Mutating a nanobody against guanylate kinase

Target, guanylate kinase from Eubacteriales: MENGKGLLVVVSGPAGSGKGTVNKKLLETGDFVFSVSATTRAPRPGEVDGVNYHYIGREDFEARVGRGELLEHTVYCGNYYGTLRSETEAVLASNRNLLLEIEVEGAMNIKRRYPEAVLIMLLPPSYSVLEARLRGRGTETEEVILRRMARAREELEFLPNYDYVVYNRENGVDAAAEEIRAIVTAEKHSVRRDPDAKKRFFEN

Starting nanobody binder, numbered sequentially along the chain: EVQLVESGGGLVQAGGSLRLFCAASGFTFSNSVVAWLRQAPGKRREWVALIIIPTLIRYADSVKDRFTISRDNAKNTVSLQMNSLKPEDTAIYFCARKESRSGALWGQGTQVTVSS

Here is the predicted structure of the unmutated complex.
Amino acid sequence: MENGKGLLVVVSGPAGSGKGTVNKKLLETGDFVFSVSATTRAPRPGEVDGVNYHYIGREDFEARVGRGELLEHTVYCGNYYGTLRSETEAVLASNRNLLLEIEVEGAMNIKRRYPEAVLIMLLPPSYSVLEARLRGRGTETEEVILRRMARAREELEFLPNYDYVVYNRENGVDAAAEEIRAIVTAEKHSVRRDPDAKKRFFEN
Amino acid sequence: EVQLVESGGGLVQAGGSLRLFCAASGFTFSNSVVAWLRQAPGKRREWVALIIIPTLIRYADSVKDRFTISRDNAKNTVSLQMNSLKPEDTAIYFCARKESRSGALWGQGTQVTVSS
């Protein structure tokens, strides 16, 4: 029998890996709650508190960091972004999986503070396919493309610290999503996640 | 195709009640982060209610204690029960589902008119 607790699932991957598309497919299954990040950035026109982000003030954010209320946080373009501990714990306690899309540095922070998290790296089949996908967008300068490729190389240095790798092959979004779902199912059956299994078996 | 369709709008007298529905097609709605928003004539779209999970629900101060958001997984819908309606609740009501880190899927809206 399962321990009745959902999993924190972290998906990372370089630009061009198809994270957004795979995650959208995962959300369409209804098996995951997508994490809503907190940010100090002001909402843009059309953005909605609680849907796009939880919009909070800088002083409030910093106080929450000091109180340990964030699982992870980063700074981007002068604004904080982070994952709320209380929201994460409430989702997991309800036997629901939480899907968190963050970059490799944030994933390391999550794993350190929440060792039960499942870290999955989503990759294209090869570096050459990654390059082809980035160039196929057609809207970025050569400088930006090279910068993204260099960043991808840096991100792969973190691969040994991940629990799983999933490849997003050509026309393979559905297959990649199914592999992630299979990983989550298998992890829920892990003996280390259910220390009371023996006790429960003998009590009834 | 993946879409959201709102229904249940109409004309109601002040103090009355109305129930809106947001139906999902092309995907399973369970565990989706869903919000109701509204846009009154000449005003910006404003947030009304949010459901993340049954124990994580938030309301705008202006509708707190009058409106109730809920999810029906069997019908693949999210609803908004609106009680003690006021003329200032007159608006087009939209539902939105979180689709990506920064993006959302929107319905086309349903009109709610509250006469005094």
């Amino acid at each position: 029998m399962e321990n009745g607790k959902g999993l924190l699932v972290v998906v990372s991957g370089p630009a061009g890996s198809g994270k957004g598309t795979v995650n959208k497919k995962l959300l369409e299954t209804g098996d995951f709650v997508f994490s809503v990040s907190a940010t100090t950035r002001a909402p843009r026109p059309g953005e909605v508190d609680g849907v796009n982000y939880h919009y909070i003030g800088r002083e409030d954010f910093e106080a929450r960091v000091g109180r340990g209320e964030l699982l992870e946080h980063t700074v981007y373009c002068g604004n904080y972004y982070g994952t709320l501990r209380s929201e994460t714990e409430a989702v997991l306690a309800s036997n629901r999986n939480l899907l968190l899309e963050i970059e490799v540095e944030g994933a390391m922070n999550i794993k350190r503070r929440y060792p039960e998290a499942v870290l999955i790296m989503l990759l294209p089949p090869s570096y050459s396919v990654l390059e082809a996908r980035l160039r196929g967008r057609g809207t970025e300068t050569e400088e930006v493309i090279l910068r993204r490729m260099a960043r991808a190389r840096e991100e792969l240095e973190f691969l040994p610290n991940y629990d799983y790798v999933v490849y997003n092959r050509e026309n393979g979004v559905d297959a990649a999503a199914e592999e992630i779902r299979a990983i989550v199912t298998a992890e829920k059956h892990s003996v280390r996640r259910d220390p009371d299994a023996k006790k429960r078996f003998f009590e009834n | 195709e993946v879409q959201l369709v709102e229904s249940g709008g109409g004309l109601v007298q002040a103090g009355g009640s109305l129930r809106l529905f947001c139906a999902a097609s092309g995907f399973t709605f369970s565990n989706s982060v869903v919000a109701w928003l509204r846009q009154a004539p000449g005003k910006r779209r404003e947030w009304v209610a949010l459901i993340i999970i049954p124990t994580l629900i938030r309301y705008a101060d202006s509708v707190k204690d009058r409106f109730t958001i809920s999810r029906d997984n069997a019908k693949n819908t999210v609803s908004l029960q609106m009680n003690s309606l006021k003329p200032e609740d007159t608006a087009i009501y939209f539902c939105a589902r979180k689709e990506s880190r920064s993006g959302a899927l929107w319905g086309q809206g349903t009109q709610v008119t509250v006469s005094s």

All structures and binding outcomes here are computed from models of the complex, not measured.

Trial 1. Does mutating the binder's alanine 35 to methionine, in CDR1, leave the target more firmly bound? Result: No, less firmly, by prediction. Ala35 only grazes target Val51, and methionine rests against it. However, binder Val33 and Lys98 lose contact with target Val36, and binder Leu50 with target Gly50, suggesting that the added bulk displaces its neighbours. The starting design remains the current lead.

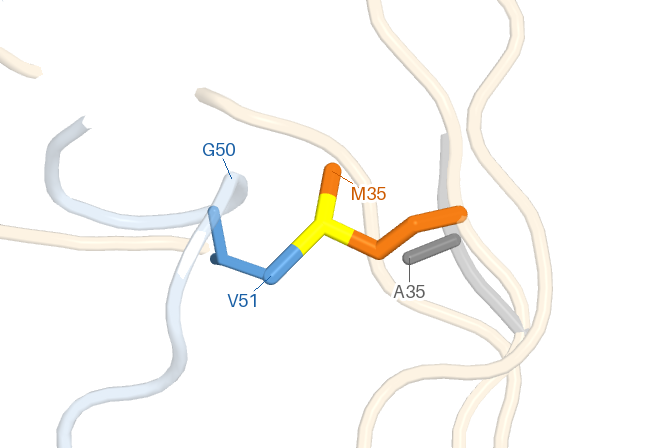
Alanine 35 to methionine, with the old side chain gray, the new one orange, and target Gly50 and Val51 blue. The close-ups each come from a single predicted structure, whose polar contacts are dashed; the text goes by what most predictions agree on, which may be fewer bonds.

Trial 2. With lysine 98 to arginine and arginine 101 to aspartate, both in the binder's CDR3, is predicted binding stronger or weaker? Result: Stronger. Like the lysine, Arg98 lies against target Phe34, Val36 and Val51, but it adds a salt bridge to target Glu87 and hydrogen-bonds to the backbone of Phe34 and Gly50 instead of Val51 and Asn52. Binder position 101 gives up target Phe34 and a salt bridge to target Glu103. Arginine's broad, hydrogen-bonding tip may explain the gain, though neither mutation is tested alone. Both enter the current lead.

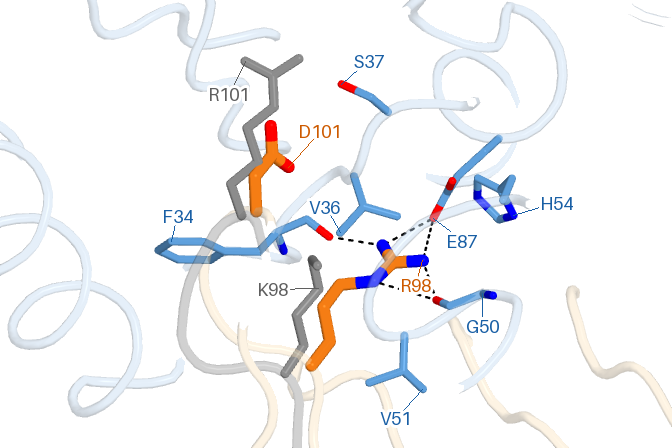
Lysine 98 to arginine and arginine 101 to aspartate, with target Phe34, Val36, Val51 and Glu87.

Trial 3. Which way does modelled binding move with phenylalanine 27 to tryptophan, in CDR1? Result: Nowhere; it stays about flat. Either ring leans on target Glu28, so the larger one seems to offer little, although binder Thr28 picks up target Thr29. The current lead keeps Phe27.

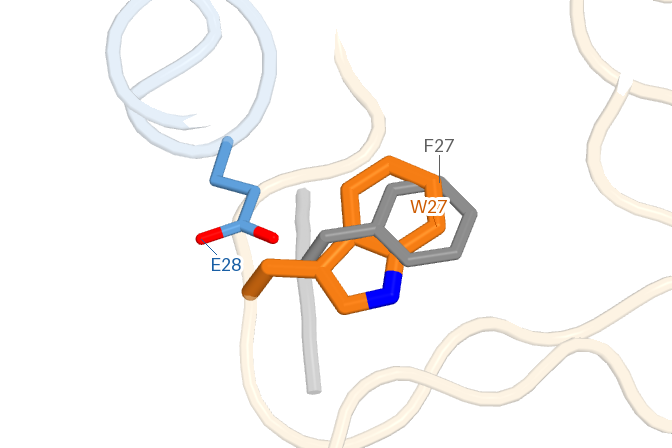
Phenylalanine 27 to tryptophan, beside target Glu28.

Trial 4. Do arginine 98 to serine and glycine 103 to alanine, in CDR3, give a firmer predicted hold than the current lead has? Result: No, a far looser one. The variant cannot be placed reliably on the target, so its contacts are unknown. Serine is probably too short to replace Arg98's packing and salt bridge, but Ala103 may share the responsibility. Both mutations are dropped.

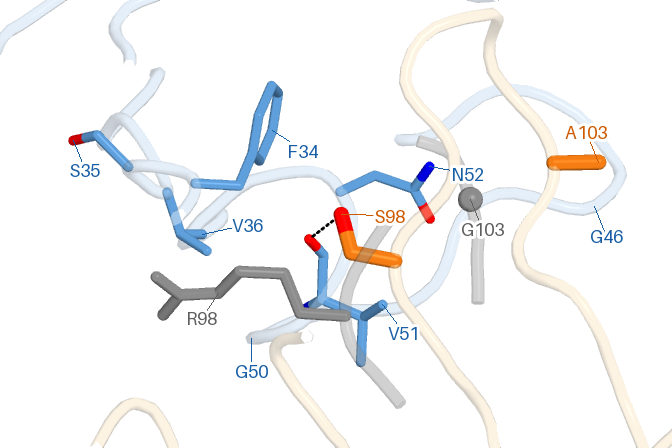
Arginine 98 to serine and glycine 103 to alanine, with target Phe34, Val36, Val51 and Asn52.

Trial 5. Stronger or weaker: which describes the expected binding after glutamate 99 to aspartate, in CDR3? Result: Much weaker. Glu99 brushes target Lys24, Leu27 and Phe34, while the shorter aspartate brushes only Phe34. Binder Arg98 also loses its packing against target Phe34, binder Ser30 and Arg58 lose polar contacts, and binder Asp101 sits near the like-charged target Glu101. Shortening this side chain may unsettle the loop despite preserving its charge. Glu99 stays.

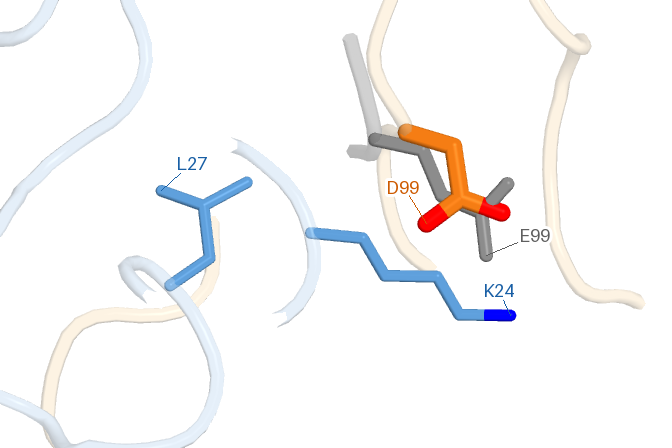
Glutamate 99 to aspartate, with target Lys24 and Leu27.

Trial 6. Where does predicted binding go with isoleucine 52 to arginine in CDR2 and arginine 98 to lysine in CDR3? Result: Sharply downward. In the current lead, both positions contact target Glu87, but the variant yields no trustworthy bound structure. Lysine at 98 does allow one in the starting design, which casts suspicion on Arg52 without isolating it. Neither mutation is kept.

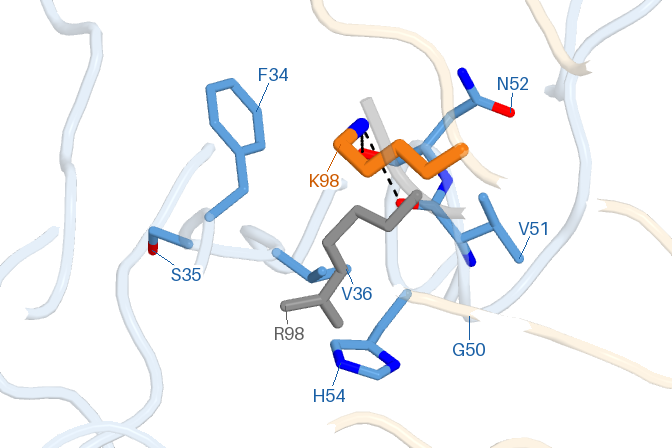
Arginine 98 to lysine, with target Phe34, Val36, Gly50 and Val51.

Trial 7. Is the target held more firmly after leucine 50 to asparagine in CDR2 and serine 102 to threonine in CDR3? Result: No, far less firmly in the model. Asn50 trades leucine's packing against target Gly50 for a hydrogen bond to its backbone, and Thr102 loses serine's contact with target Tyr53. The binder shifts, pulling its Phe27 off target Glu28 and its Ile53 off target Ala90. Either mutation could be the cause, and both are discarded.

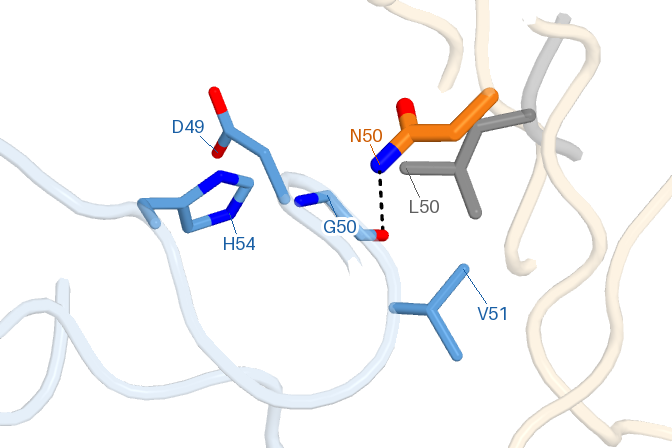
Leucine 50 to asparagine, with target Asp49, Gly50, Val51 and His54.

Trial 8. Is computed binding stronger or weaker with serine 102 to glycine, in CDR3? Result: Far weaker. Gly102 makes a backbone hydrogen bond to target Asn52 but no longer rests on target Tyr53, and binder Arg98 loses its packing against target Phe34. Binder Arg58 swaps its salt bridge with target Asp49 for a hydrogen bond to target His54. Serine may help seat the loop against Tyr53, where flexible glycine cannot. Ser102 stays.

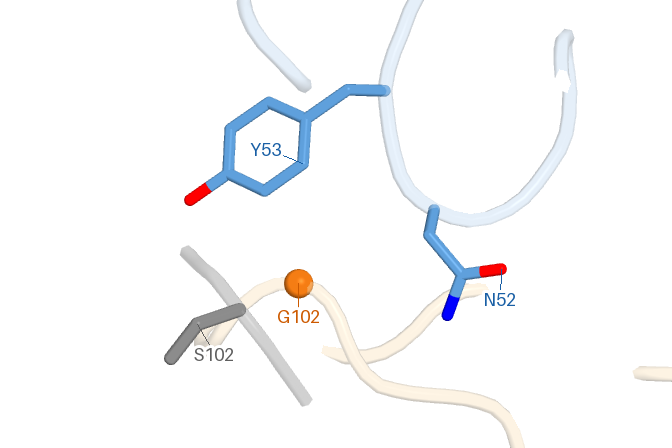
Serine 102 to glycine, with target Asn52 and Tyr53.

Trial 9. In which direction does leucine 56 to alanine, in CDR2, move predicted binding? Result: Steeply downward. Leu56 lies against target Glu87, whereas alanine only skims target Ala90. Binder Phe27 also leaves target Glu28, and binder Asp101 nears target Glu101. Leucine's reach probably helps support CDR2 on this target helix, and the current lead retains it.

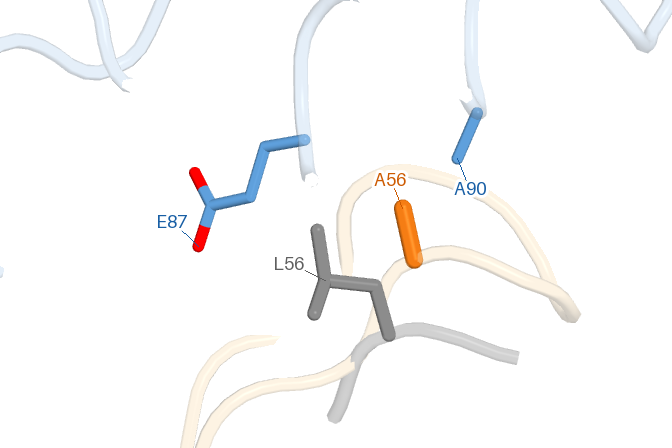
Leucine 56 to alanine, with target Glu87 and Ala90.

Trial 10. Does arginine 98 to tyrosine, in CDR3, tighten the modelled hold on the target? Result: No, it loosens it greatly. No dependable binding position emerges, so tyrosine's contacts cannot be read. A rigid, neutral ring cannot form the salt bridge to target Glu87 and presumably cannot reproduce arginine's hydrogen bonds to the target backbone. This single mutation shows that the position matters in its own right. Arg98 stays.

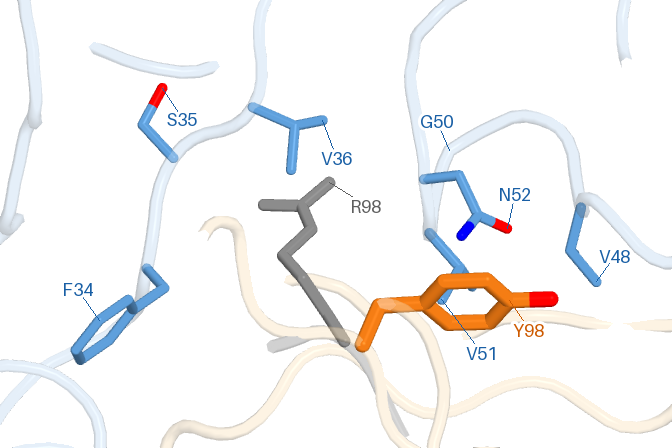
Arginine 98 to tyrosine, overlaid on the earlier design's pose, with target Phe34, Val36, Gly50 and Val51.

Trial 11. Which word fits the predicted binding with serine 30 to asparagine in CDR1 and arginine 98 to serine in CDR3, stronger or weaker? Result: Weaker, by a wide margin. The binder's placement is too uncertain to tell whether Asn30 keeps serine's hydrogen bond to target Gly30. Given trials 4 and 10, losing Arg98 is the likelier cause. The current lead is unchanged.

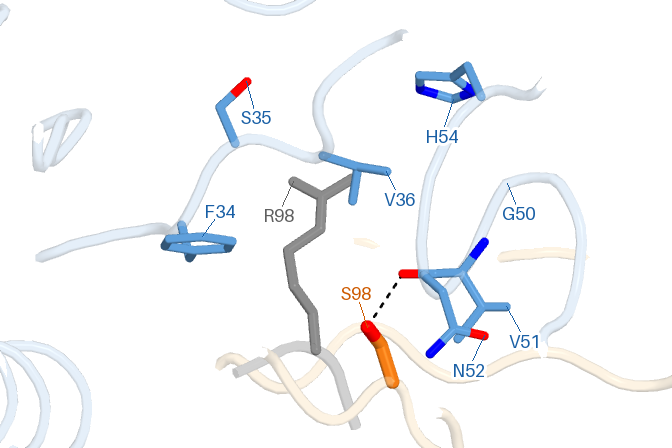
Arginine 98 to serine, with target Phe34, Val36, Val51 and His54.

Trial 12. Which way does expected binding move with serine 30 to lysine, in CDR1? Result: Upward. Lys30 gives up serine's hydrogen bond to the backbone of target Gly30 and hardly meets that residue, while binder Arg58 exchanges target Asp49 for target His54. These contacts do not explain the gain, but they suggest that the Ser30 hydrogen bond and the Arg58 salt bridge are dispensable. Lys30 joins the current lead.

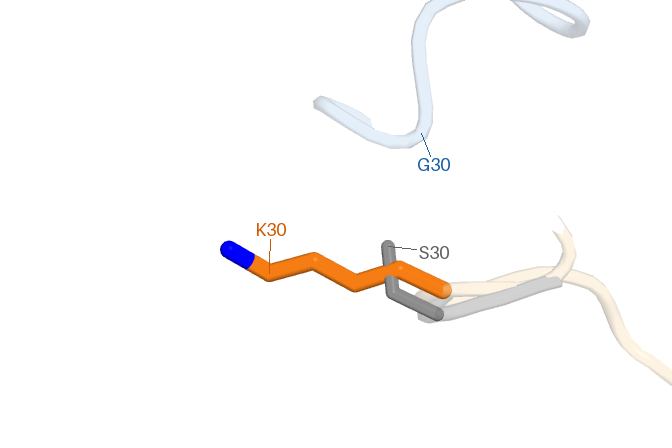
Serine 30 to lysine, beside target Gly30.

Trial 13. Does glycine 103 to glutamine, in CDR3, leave the target more firmly bound than the current lead does? Result: Yes, more firmly, as modelled. Both residues make only glancing contact with target Val51 and Asn52. Nearby, binder Arg98 gains a hydrogen bond to target His54, binder Glu99 settles against target Lys24, and binder Ser100 moves from target Phe34 to Gly20. The benefit looks indirect, perhaps because replacing a flexible glycine favors a better-fitting loop shape. Gln103 is carried forward.

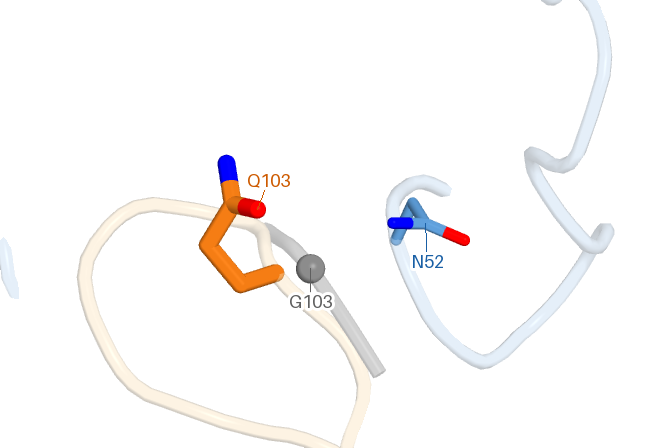
Glycine 103 to glutamine, beside target Asn52.

Trial 14. Does leucine 50 to lysine, in CDR2, make predicted binding stronger or weaker? Result: Much weaker. Lys50 keeps leucine's contact with target Gly50 and adds a hydrogen bond to target His54 and a salt bridge to target Glu87. Yet the binder shifts, and target Glu28 loses its packing with binder Val2 and Phe27 and its backbone hydrogen bond with binder Thr28. Lysine may compete with binder Arg98 for the same partners. Trial 7 also pairs a polar residue here with a shift. Leu50 stays.

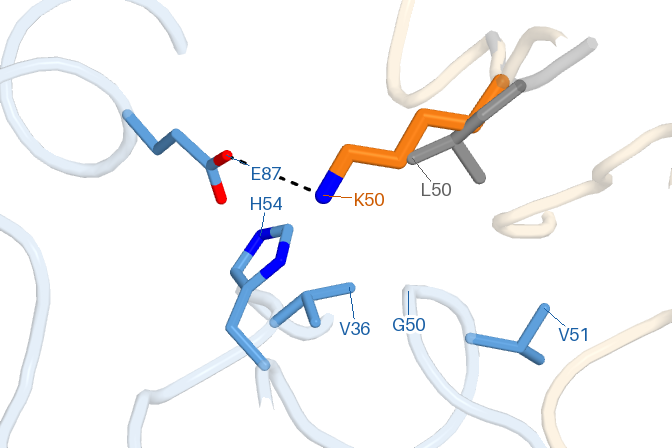
Leucine 50 to lysine, with target Gly50, His54 and Glu87.

Trial 15. Where does computed binding go with aspartate 101 to lysine and serine 102 to threonine, both in CDR3? Result: Far downward. Lys101 removes the like-charge pairing with target Glu101 and lies against it and target Tyr53. However, Thr102 loses serine's hydrogen bonds to target Asn52 and Tyr53 and its packing against the latter, while binder Val2 and Thr28 lose contacts with target Glu28. Losing Ser102 is a plausible cause, in line with trials 7 and 8, but is not isolated here. Neither mutation is kept.

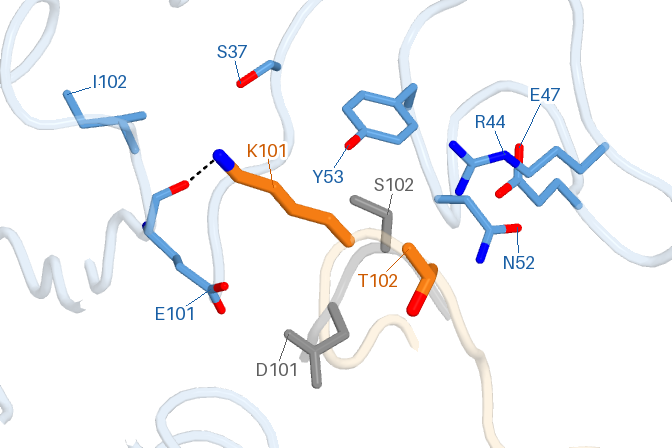
Aspartate 101 to lysine and serine 102 to threonine, with target Asn52, Tyr53 and Glu101.

The best design overall combines serine 30 to lysine, lysine 98 to arginine, arginine 101 to aspartate and glycine 103 to glutamine. It is predicted to bind far better than the starting design, and its interface is modelled with confidence.

Final sequence: EVQLVESGGGLVQAGGSLRLFCAASGFTFKNSVVAWLRQAPGKRREWVALIIIPTLIRYADSVKDRFTISRDNAKNTVSLQMNSLKPEDTAIYFCARRESDSQALWGQGTQVTVSS

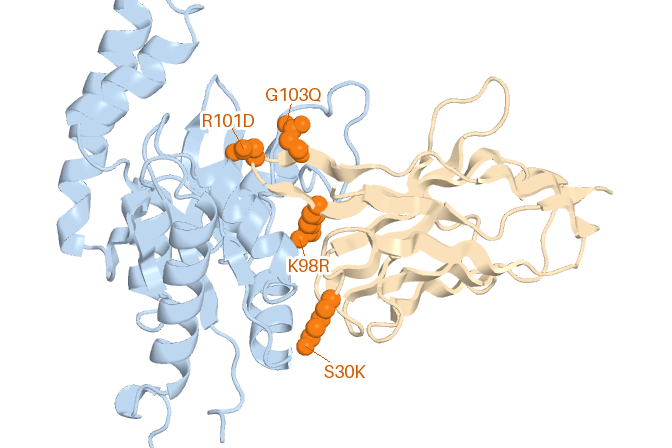
The whole final complex, with the target pale blue, the binder pale orange and the side chains that differ from the start as orange spheres.

What does this target want from a binder? The predictions favor arginine at binder position 98, where one side chain lies along target Phe34, Val36 and Val51 while bonding to the target's backbone, His54 and Glu87. Around it in CDR3, they favor glutamate over aspartate at 99, a small serine at 102 against target Asn52 and Tyr53, and glutamine over glycine at 103. In CDR2, they favor aliphatic side chains: Leu50 against target Gly50, and Leu56 and probably Ile52 against the helix bearing target Glu87. In CDR1, phenylalanine suffices at 27, where it and Thr28 engage target Glu28, and lysine is preferred to serine at 30 for unclear reasons.

The predictions disfavor replacing binder Arg98 or Ser102, shortening 56 or 99, adding methionine's bulk at 35, and placing polar side chains at 50. A new contact, even a salt bridge, can accompany weaker predicted binding when established contacts elsewhere are lost.